Side-chain replacements in a nanobody against a YARHG domain-containing protein

The site posed a problem of mixed chemistry: a binder had to cover aromatic and aliphatic side chains on helices and strands while accommodating the charged and polar groups among them. The target was a YARHG domain-containing protein from unclassified Deltaproteobacteria, and the binder was a nanobody. All structures and changes in binding came from computation, not experiment.

Target sequence: MHATWVSLLVWVLLIPEYWVPAVPGREDLGDFRVGKWASAGEFPTLAECEQFRATTIGITSAQGALDAAARFNSGMCLDKEEAQKYLSR

Starting nanobody: QVQLQESGGGLVQAGSSLRLACAATGSTSGILLMGWYRQAPGKQRGMVAIILSSGETFYADSVKGRFTISRDNAKNTVYLQMNSLKPEDTATYYCHALSRNGGAPGSSLGDYWGQGTQVTVSS

Here is the predicted structure of the unmutated complex.
């Protein structure tokens, strides 16, 4: 039996859970980084992950949920192995 | 093919609480998110809250801190707990699901809607 590496891959949409100041204690500088990543879902293909991200950006941007839209807009679709590096932090 | 059935709407006084429920049936394995939208007469339908299959939640600014969305995965049911209701929350509330069309990988996503349940908040 051969396994197709594509059918075994899982793609994860990561979104920021919250941001923190890039320099601790210096919120006045306005530089922020992602403080924690969260999984927003798992997908069988990269294309489906990106479709979902685009759709959720549209939903949240149109409806006065700008913080949610920013989370999706800053999101990343990564394979599960790579995504785990961000989720384990 | 996702069917959505809302329940829990009603007429209440300002400051009261209500809990809406939305049961999903049919081809539910493809559901990627569920949520609640509302529409008052003469207004656009607007997002109230969504919950992703991952469990992540998102809220419209106008309801943060008062409304909570949750999910019972065993029942394929989402809930909207609405506390500290205001007359401005008066609307028809619709359950929504975003799901894969036909279940095939890479297929387009489809929107599914319930029939709506009325929430009326009197002052």
């Amino acid at each position: 039996m051969h396994a197709t590496w594509v059918s075994l891959l899982v793609w994860v949409l990561l979104i920021p859970e919250y941001w923190v100041p890039a320099v601790p204690g210096r919120e006045d500088l306005g530089d922020f980084r992602v403080g924690k990543w969260a999984s927003a879902g798992e997908f069988p293909t990269l294309a489906e992950c990106e479709q979902f991200r685009a759709t959720t950006i549209g939903i949240t941007s149109a409806q006065g949920a700008l913080d949610a839209a920013a989370r999706f807009n800053s999101g990343m679709c990564l394979d599960k192995e790579e995504a785990q590096k961000y989720l384990s932090r | 093919q996702v069917q959505l059935q809302e329940s829990g709407g009603g007429l209440v006084q300002a400051g009261s609480s209500l809990r809406l429920a939305c049961a999903a049936t049919g081809s539910t394995s493809g559901i990627l998110l569920m949520g609640w939208y509302r529409q008052a007469p003469g207004k656009q339908r607007g997002m109230v809250a969504i919950i992703l299959s991952s469990g992540e939640t998102f809220y419209a600014d106008s309801v943060k801190g008062r409304f909570t969305i949750s999910r019972d995965n065993a029942k394929n049911t989402v809930y909207l707990q609405m506390n500290s209701l205001k007359p401005e929350d008066t609307a028809t509330y619709y359950c929504h699901a975003l799901s894969r069309n036909g279940g095939a990988p890479g297929s387009s996503l489809g929107d599914y809607w319930g029939q709506g349940t009325q929430v009326t908040v009197s002052s």

Residues were numbered sequentially along each chain, not by an antibody scheme. Every replacement was in the binder, and each trial started from the best design so far.

Trial 1, S54→T in CDR2, improved predicted binding. Serine had rested against target A40 and hydrogen-bonded to the backbone of target S39. Threonine kept the packing but lacked the hydrogen bond in this model, so the contacts did not explain the gain, although its β-branch may have steadied the loop. T54 was carried forward.

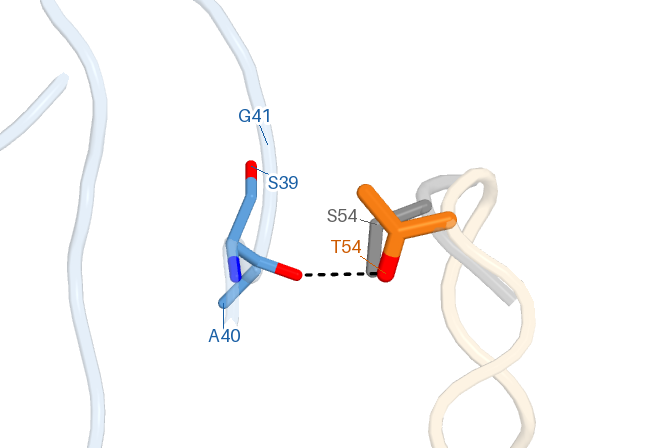
S54→T, with the old side chain in gray, the new one in orange, and target S39, A40 and G41 in blue. Throughout, dashed lines are the polar contacts of just the one model drawn; the text counts only contacts that most of the models share.

Trial 2 paired L33→V in CDR1 with T54→N, and greatly underperformed in silico. L33 had lain against target F52, and T54 against target A40. The variant could not be placed reliably and was dropped. Valine has less reach than leucine and asparagine lacks threonine's methyl group, so either could have loosened the packing.

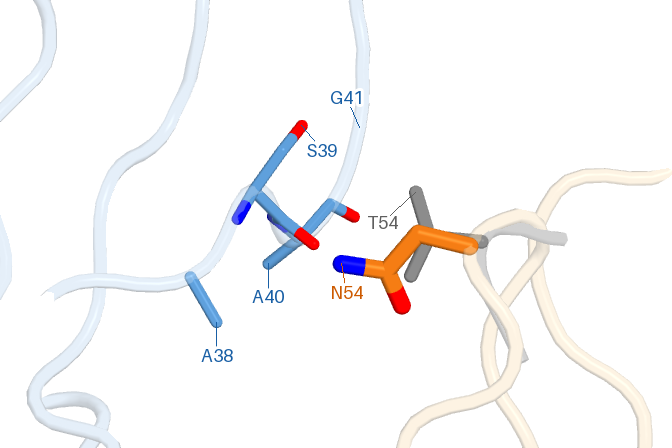
T54→N, overlaid on the earlier pose, beside target A38, S39, A40 and G41.

In trial 3, L32→N in CDR1 sharply reduced predicted binding. Leucine had contacted the rings of target F43 and F52, whereas the variant gave no dependable complex. An amide is costly to remove from water, which probably made it a poor partner for this aromatic patch. L32 stayed.

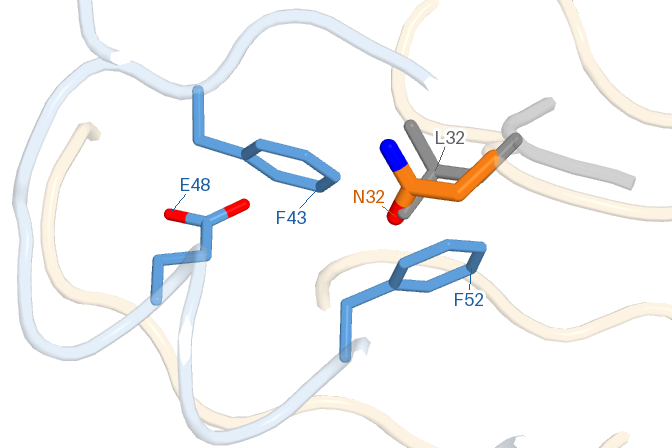
L32→N near target F43, E48 and F52.

Trial 4, E56→N in CDR2, was expected to hurt binding severely. Glutamate had formed a salt bridge with target R71; with asparagine, the binder's placement became uncertain. The short, neutral amide presumably gave up the charge pairing and offered nothing in exchange. It was not kept.

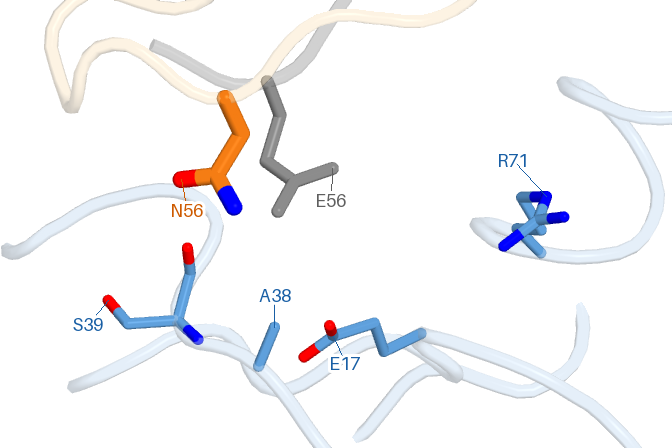
E56→N with target E17, A38, S39 and R71.

Trial 5 combined L33→P with R100→Y in CDR3, and the variant was predicted to bind far more weakly. L33 had touched target F52, while R100 had made a salt bridge with target E48 and a hydrogen bond to the backbone of target E42. No trustworthy arrangement emerged, and both replacements were discarded. Proline may have distorted CDR1, and tyrosine could not supply the positive charge, but these effects were not separated.

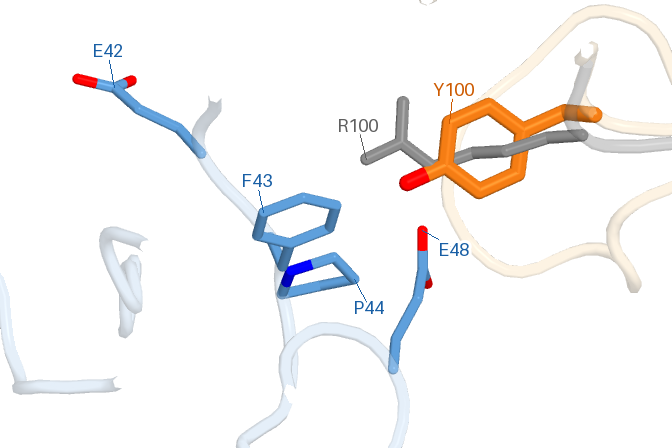
R100→Y, overlaid on the earlier pose, near target E42, F43, P44 and E48.

Trial 6, L52→R in CDR2 with P105→E in CDR3, underperformed by a wide margin in silico. Binder L52 had sat against target A40 and F72, while P105 had no lasting partner. The variant had no convincing binding mode and was set aside. Burying arginine's charge on a nonpolar surface seemed the likelier cause, though the glutamate could also have contributed.

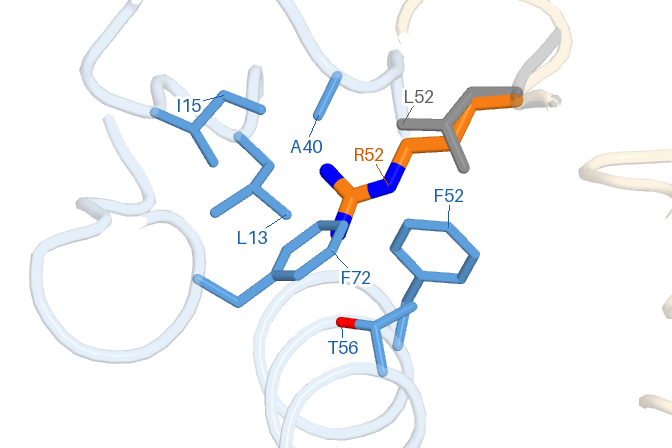
L52→R, overlaid on the earlier pose, among target I15, A40, F52 and F72.

In trial 7, F58→W in CDR2 left predicted binding greatly reduced. Phenylalanine had nestled among target I15, A68, R71 and F72. The tryptophan variant could not be positioned with confidence, perhaps because the indole was too bulky for that space, and it was rejected.

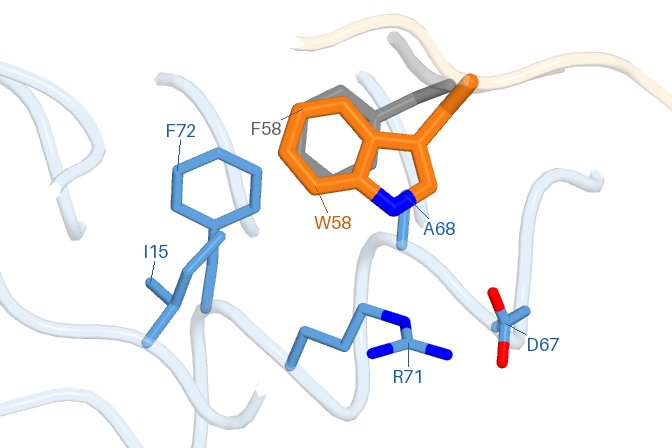
F58→W among target I15, A68, R71 and F72.

Trial 8 made T54→L, F58→L and, in CDR3, L98→N, which together were expected to hurt greatly. T54 had met target A40, F58 the patch around target F72, and L98 target F52 and T55. The new complex was too uncertain to interpret. Crowding at binder position 54 or lost nonpolar contact at 98 was plausible, but no single replacement could be blamed. The set was dropped.

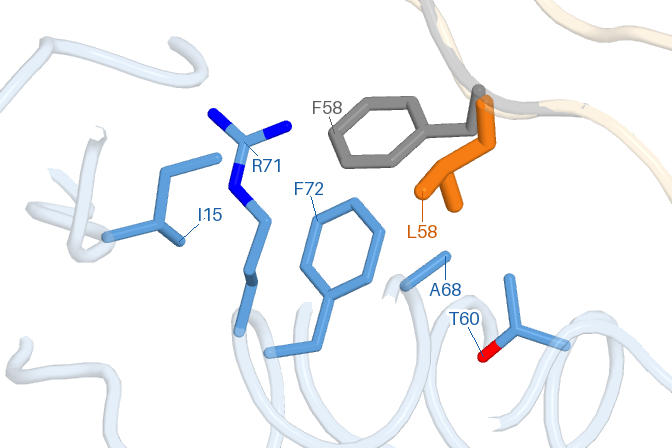
F58→L, overlaid on the earlier pose, with target I15, A68, R71 and F72.

Trial 9 joined E56→L with L109→F in CDR3, and the pair outperformed the best design so far in silico. L56 traded the salt bridge to target R71 for packing against target I15, A38 and A40. F109 retained leucine's contacts with target E48 and Q51 and also reached target F52. Elsewhere, binder L32 lost touch with target F43, and binder K64 lost its salt bridge to target D67. Added nonpolar burial apparently outweighed those losses, though neither replacement was tested alone. Both were carried forward.

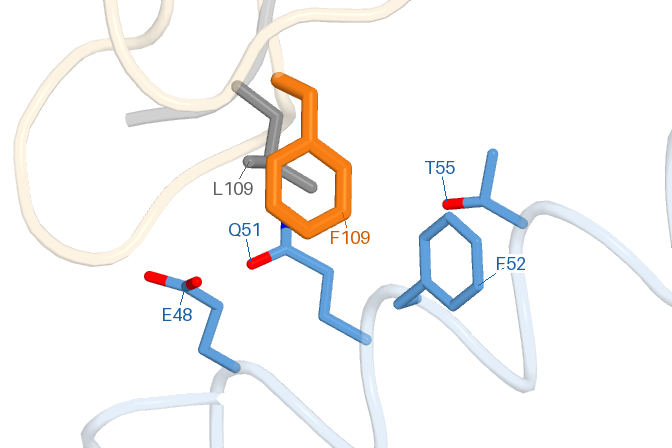
L109→F beside target E48, Q51, F52 and T55.

With L32→F, L33→K and F109→E, trial 10 was predicted to bind much more weakly. All the outgoing side chains had touched target F52, and F109 also lay against target E48 and Q51. No reliable complex was found, and the variant was abandoned. Charges beside an aromatic ring, repulsion from target E48 or extra bulk in CDR1 could each have been responsible.

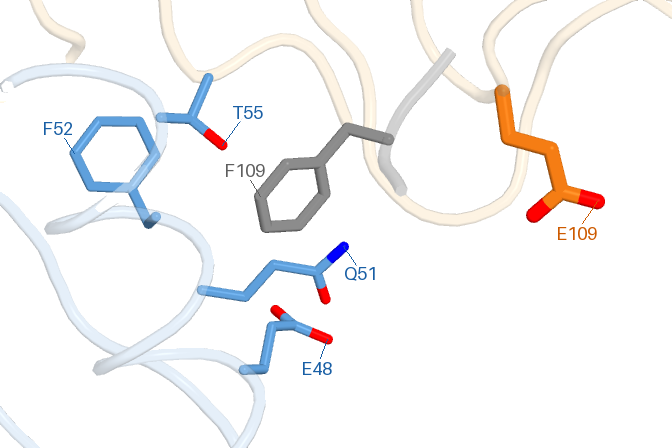
F109→E, overlaid on the earlier pose, beside target E48, Q51, F52 and T55.

Trial 11, S108→G in CDR3, left predicted binding essentially unchanged. Serine and glycine both only grazed target Q51, suggesting that the hydroxyl contributed little. S108 was retained.

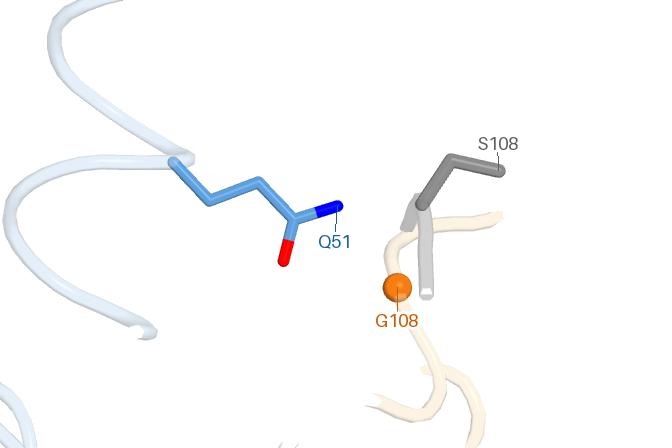
S108→G near target Q51.

In trial 12, G30→S in CDR1 made no clear difference in silico. Neither residue engaged the target consistently, so the added side chain probably had nothing to act on. G30 stayed.

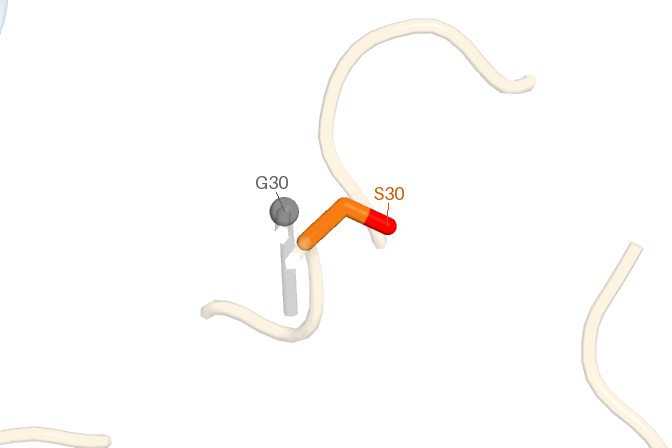
G30→S, with no target residue near enough to draw.

Trial 13, L56→F, reduced predicted binding. Leucine had covered target I15, A38 and A40; the ring kept the first two but met target E17 in place of A40. A backbone hydrogen bond between binder D61 and target G64 also disappeared. The larger, flat side chain seemed to fit this patch less well, and L56 remained.

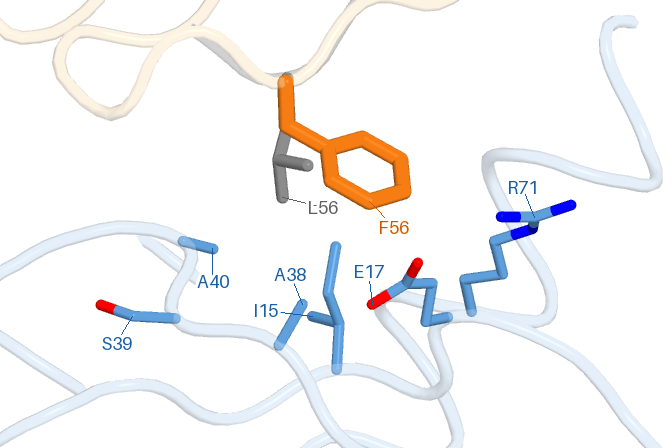
L56→F with target I15, E17, A38 and A40.

Trial 14, S108→N, was expected neither to help nor to hurt appreciably. Where serine had merely brushed target Q51, asparagine hydrogen-bonded to it and packed against both it and target E48. The new bond may only have repaid the cost of displacing water. S108 was again kept.

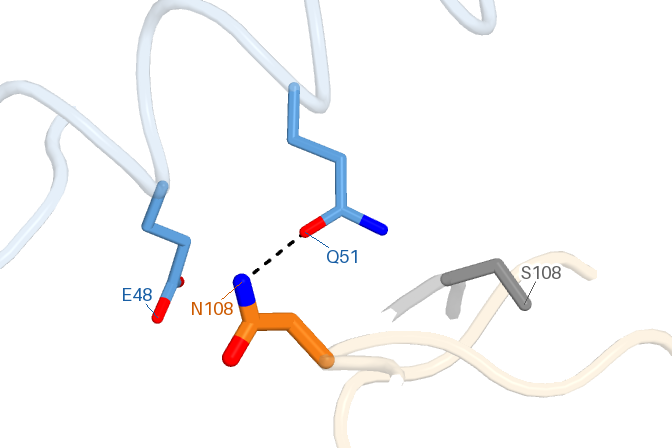
S108→N near target E48 and Q51, with the old binder overlaid on the new pose.

Trial 15 made L52→I, L56→P and Y59→T, all in CDR2, and predicted binding fell steeply. I52 preserved the contacts with target A40 and F72, but P56 gave up target I15, A38 and A40 and scarcely reached target S39. Binder T59 lost tyrosine's faint contact with target A65. In the framework, Y37 gained contact with target Q63, while D61 lost its backbone hydrogen bond to target G64. Proline's lost packing and constrained backbone offered the likeliest explanation, without being isolated. None was kept.

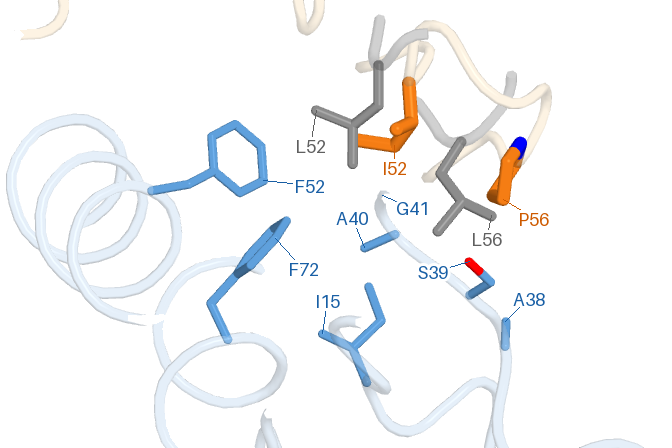
L52→I and L56→P near target I15, A38, S39, A40 and F72.

Trial 16 combined F58→L with A104→S and D111→E in CDR3, and was predicted to bind more tightly. L58 held target A68 and F72 but no longer reached target I15 or R71. Binder residue 104 had no stable contact before or after. E111, a methylene longer than the unengaged aspartate, lay against target I59.

The framework contacts shifted too: binder Y37 packed against target Q63, binder R45 hydrogen-bonded to that glutamine, and binder M47 moved its packing from there to target A68. Binder L56 lost target A40, and binder D61 lost its backbone bond to target G64. A smaller residue 58 may have let the nanobody settle differently, but the gain belonged to the whole set, which was kept. It also showed that F58→L, part of trial 8, was tolerable in another context.

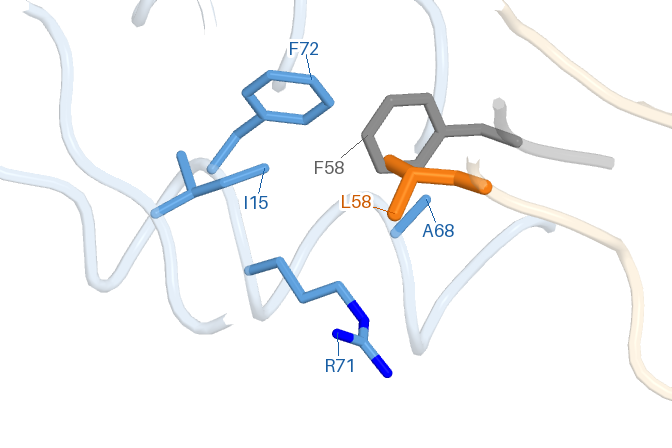
F58→L among target I15, A68, R71 and F72.

The design from trial 16 was the best overall and far outperformed the start in silico. It carried S54→T, E56→L, F58→L, A104→S, L109→F and D111→E. Its interface was modelled with confidence, and in it T54 made the hydrogen bond to the backbone of target S39 that had been absent in trial 1.

Final nanobody: QVQLQESGGGLVQAGSSLRLACAATGSTSGILLMGWYRQAPGKQRGMVAIILSTGLTLYADSVKGRFTISRDNAKNTVYLQMNSLKPEDTATYYCHALSRNGGSPGSSFGEYWGQGTQVTVSS

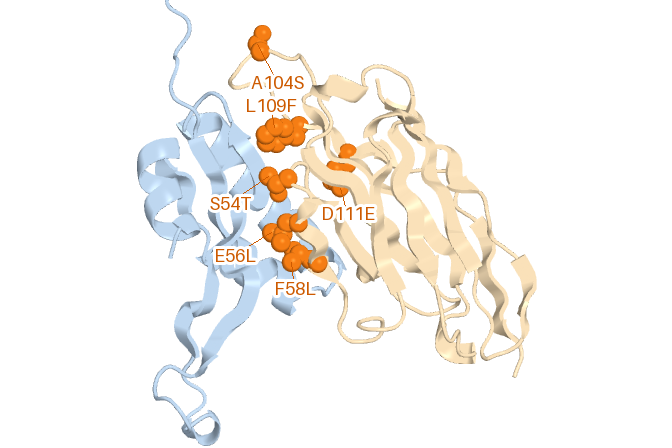
The final complex, with the target in pale blue, the binder in pale orange and side chains that differ from the start as orange spheres.

Taken together, the predictions favored closely fitted nonpolar cover around target F52 and F72. Binder L32, L33, L98 and F109 gathered around the former, binder I50 and L58 met the latter, and binder L52 bridged them. Along the target's strands, they favored threonine at binder position 54 and leucine over phenylalanine at 56. Polar binder residues had specific partners in the final model: R100 paired with target E48, R45 bonded to target Q63, and E111 joined H96 against target I59. Binder positions 30 and 108 were indifferent to the replacements tried.

The predictions disfavored asparagine at binder positions 32 and 56, and tryptophan at 58. With less certainty, because the replacements came in groups, they also argued against proline at 33 or 56, larger residues at 54, losing arginine at 100, and putting charged or polar side chains against the target's central phenylalanines.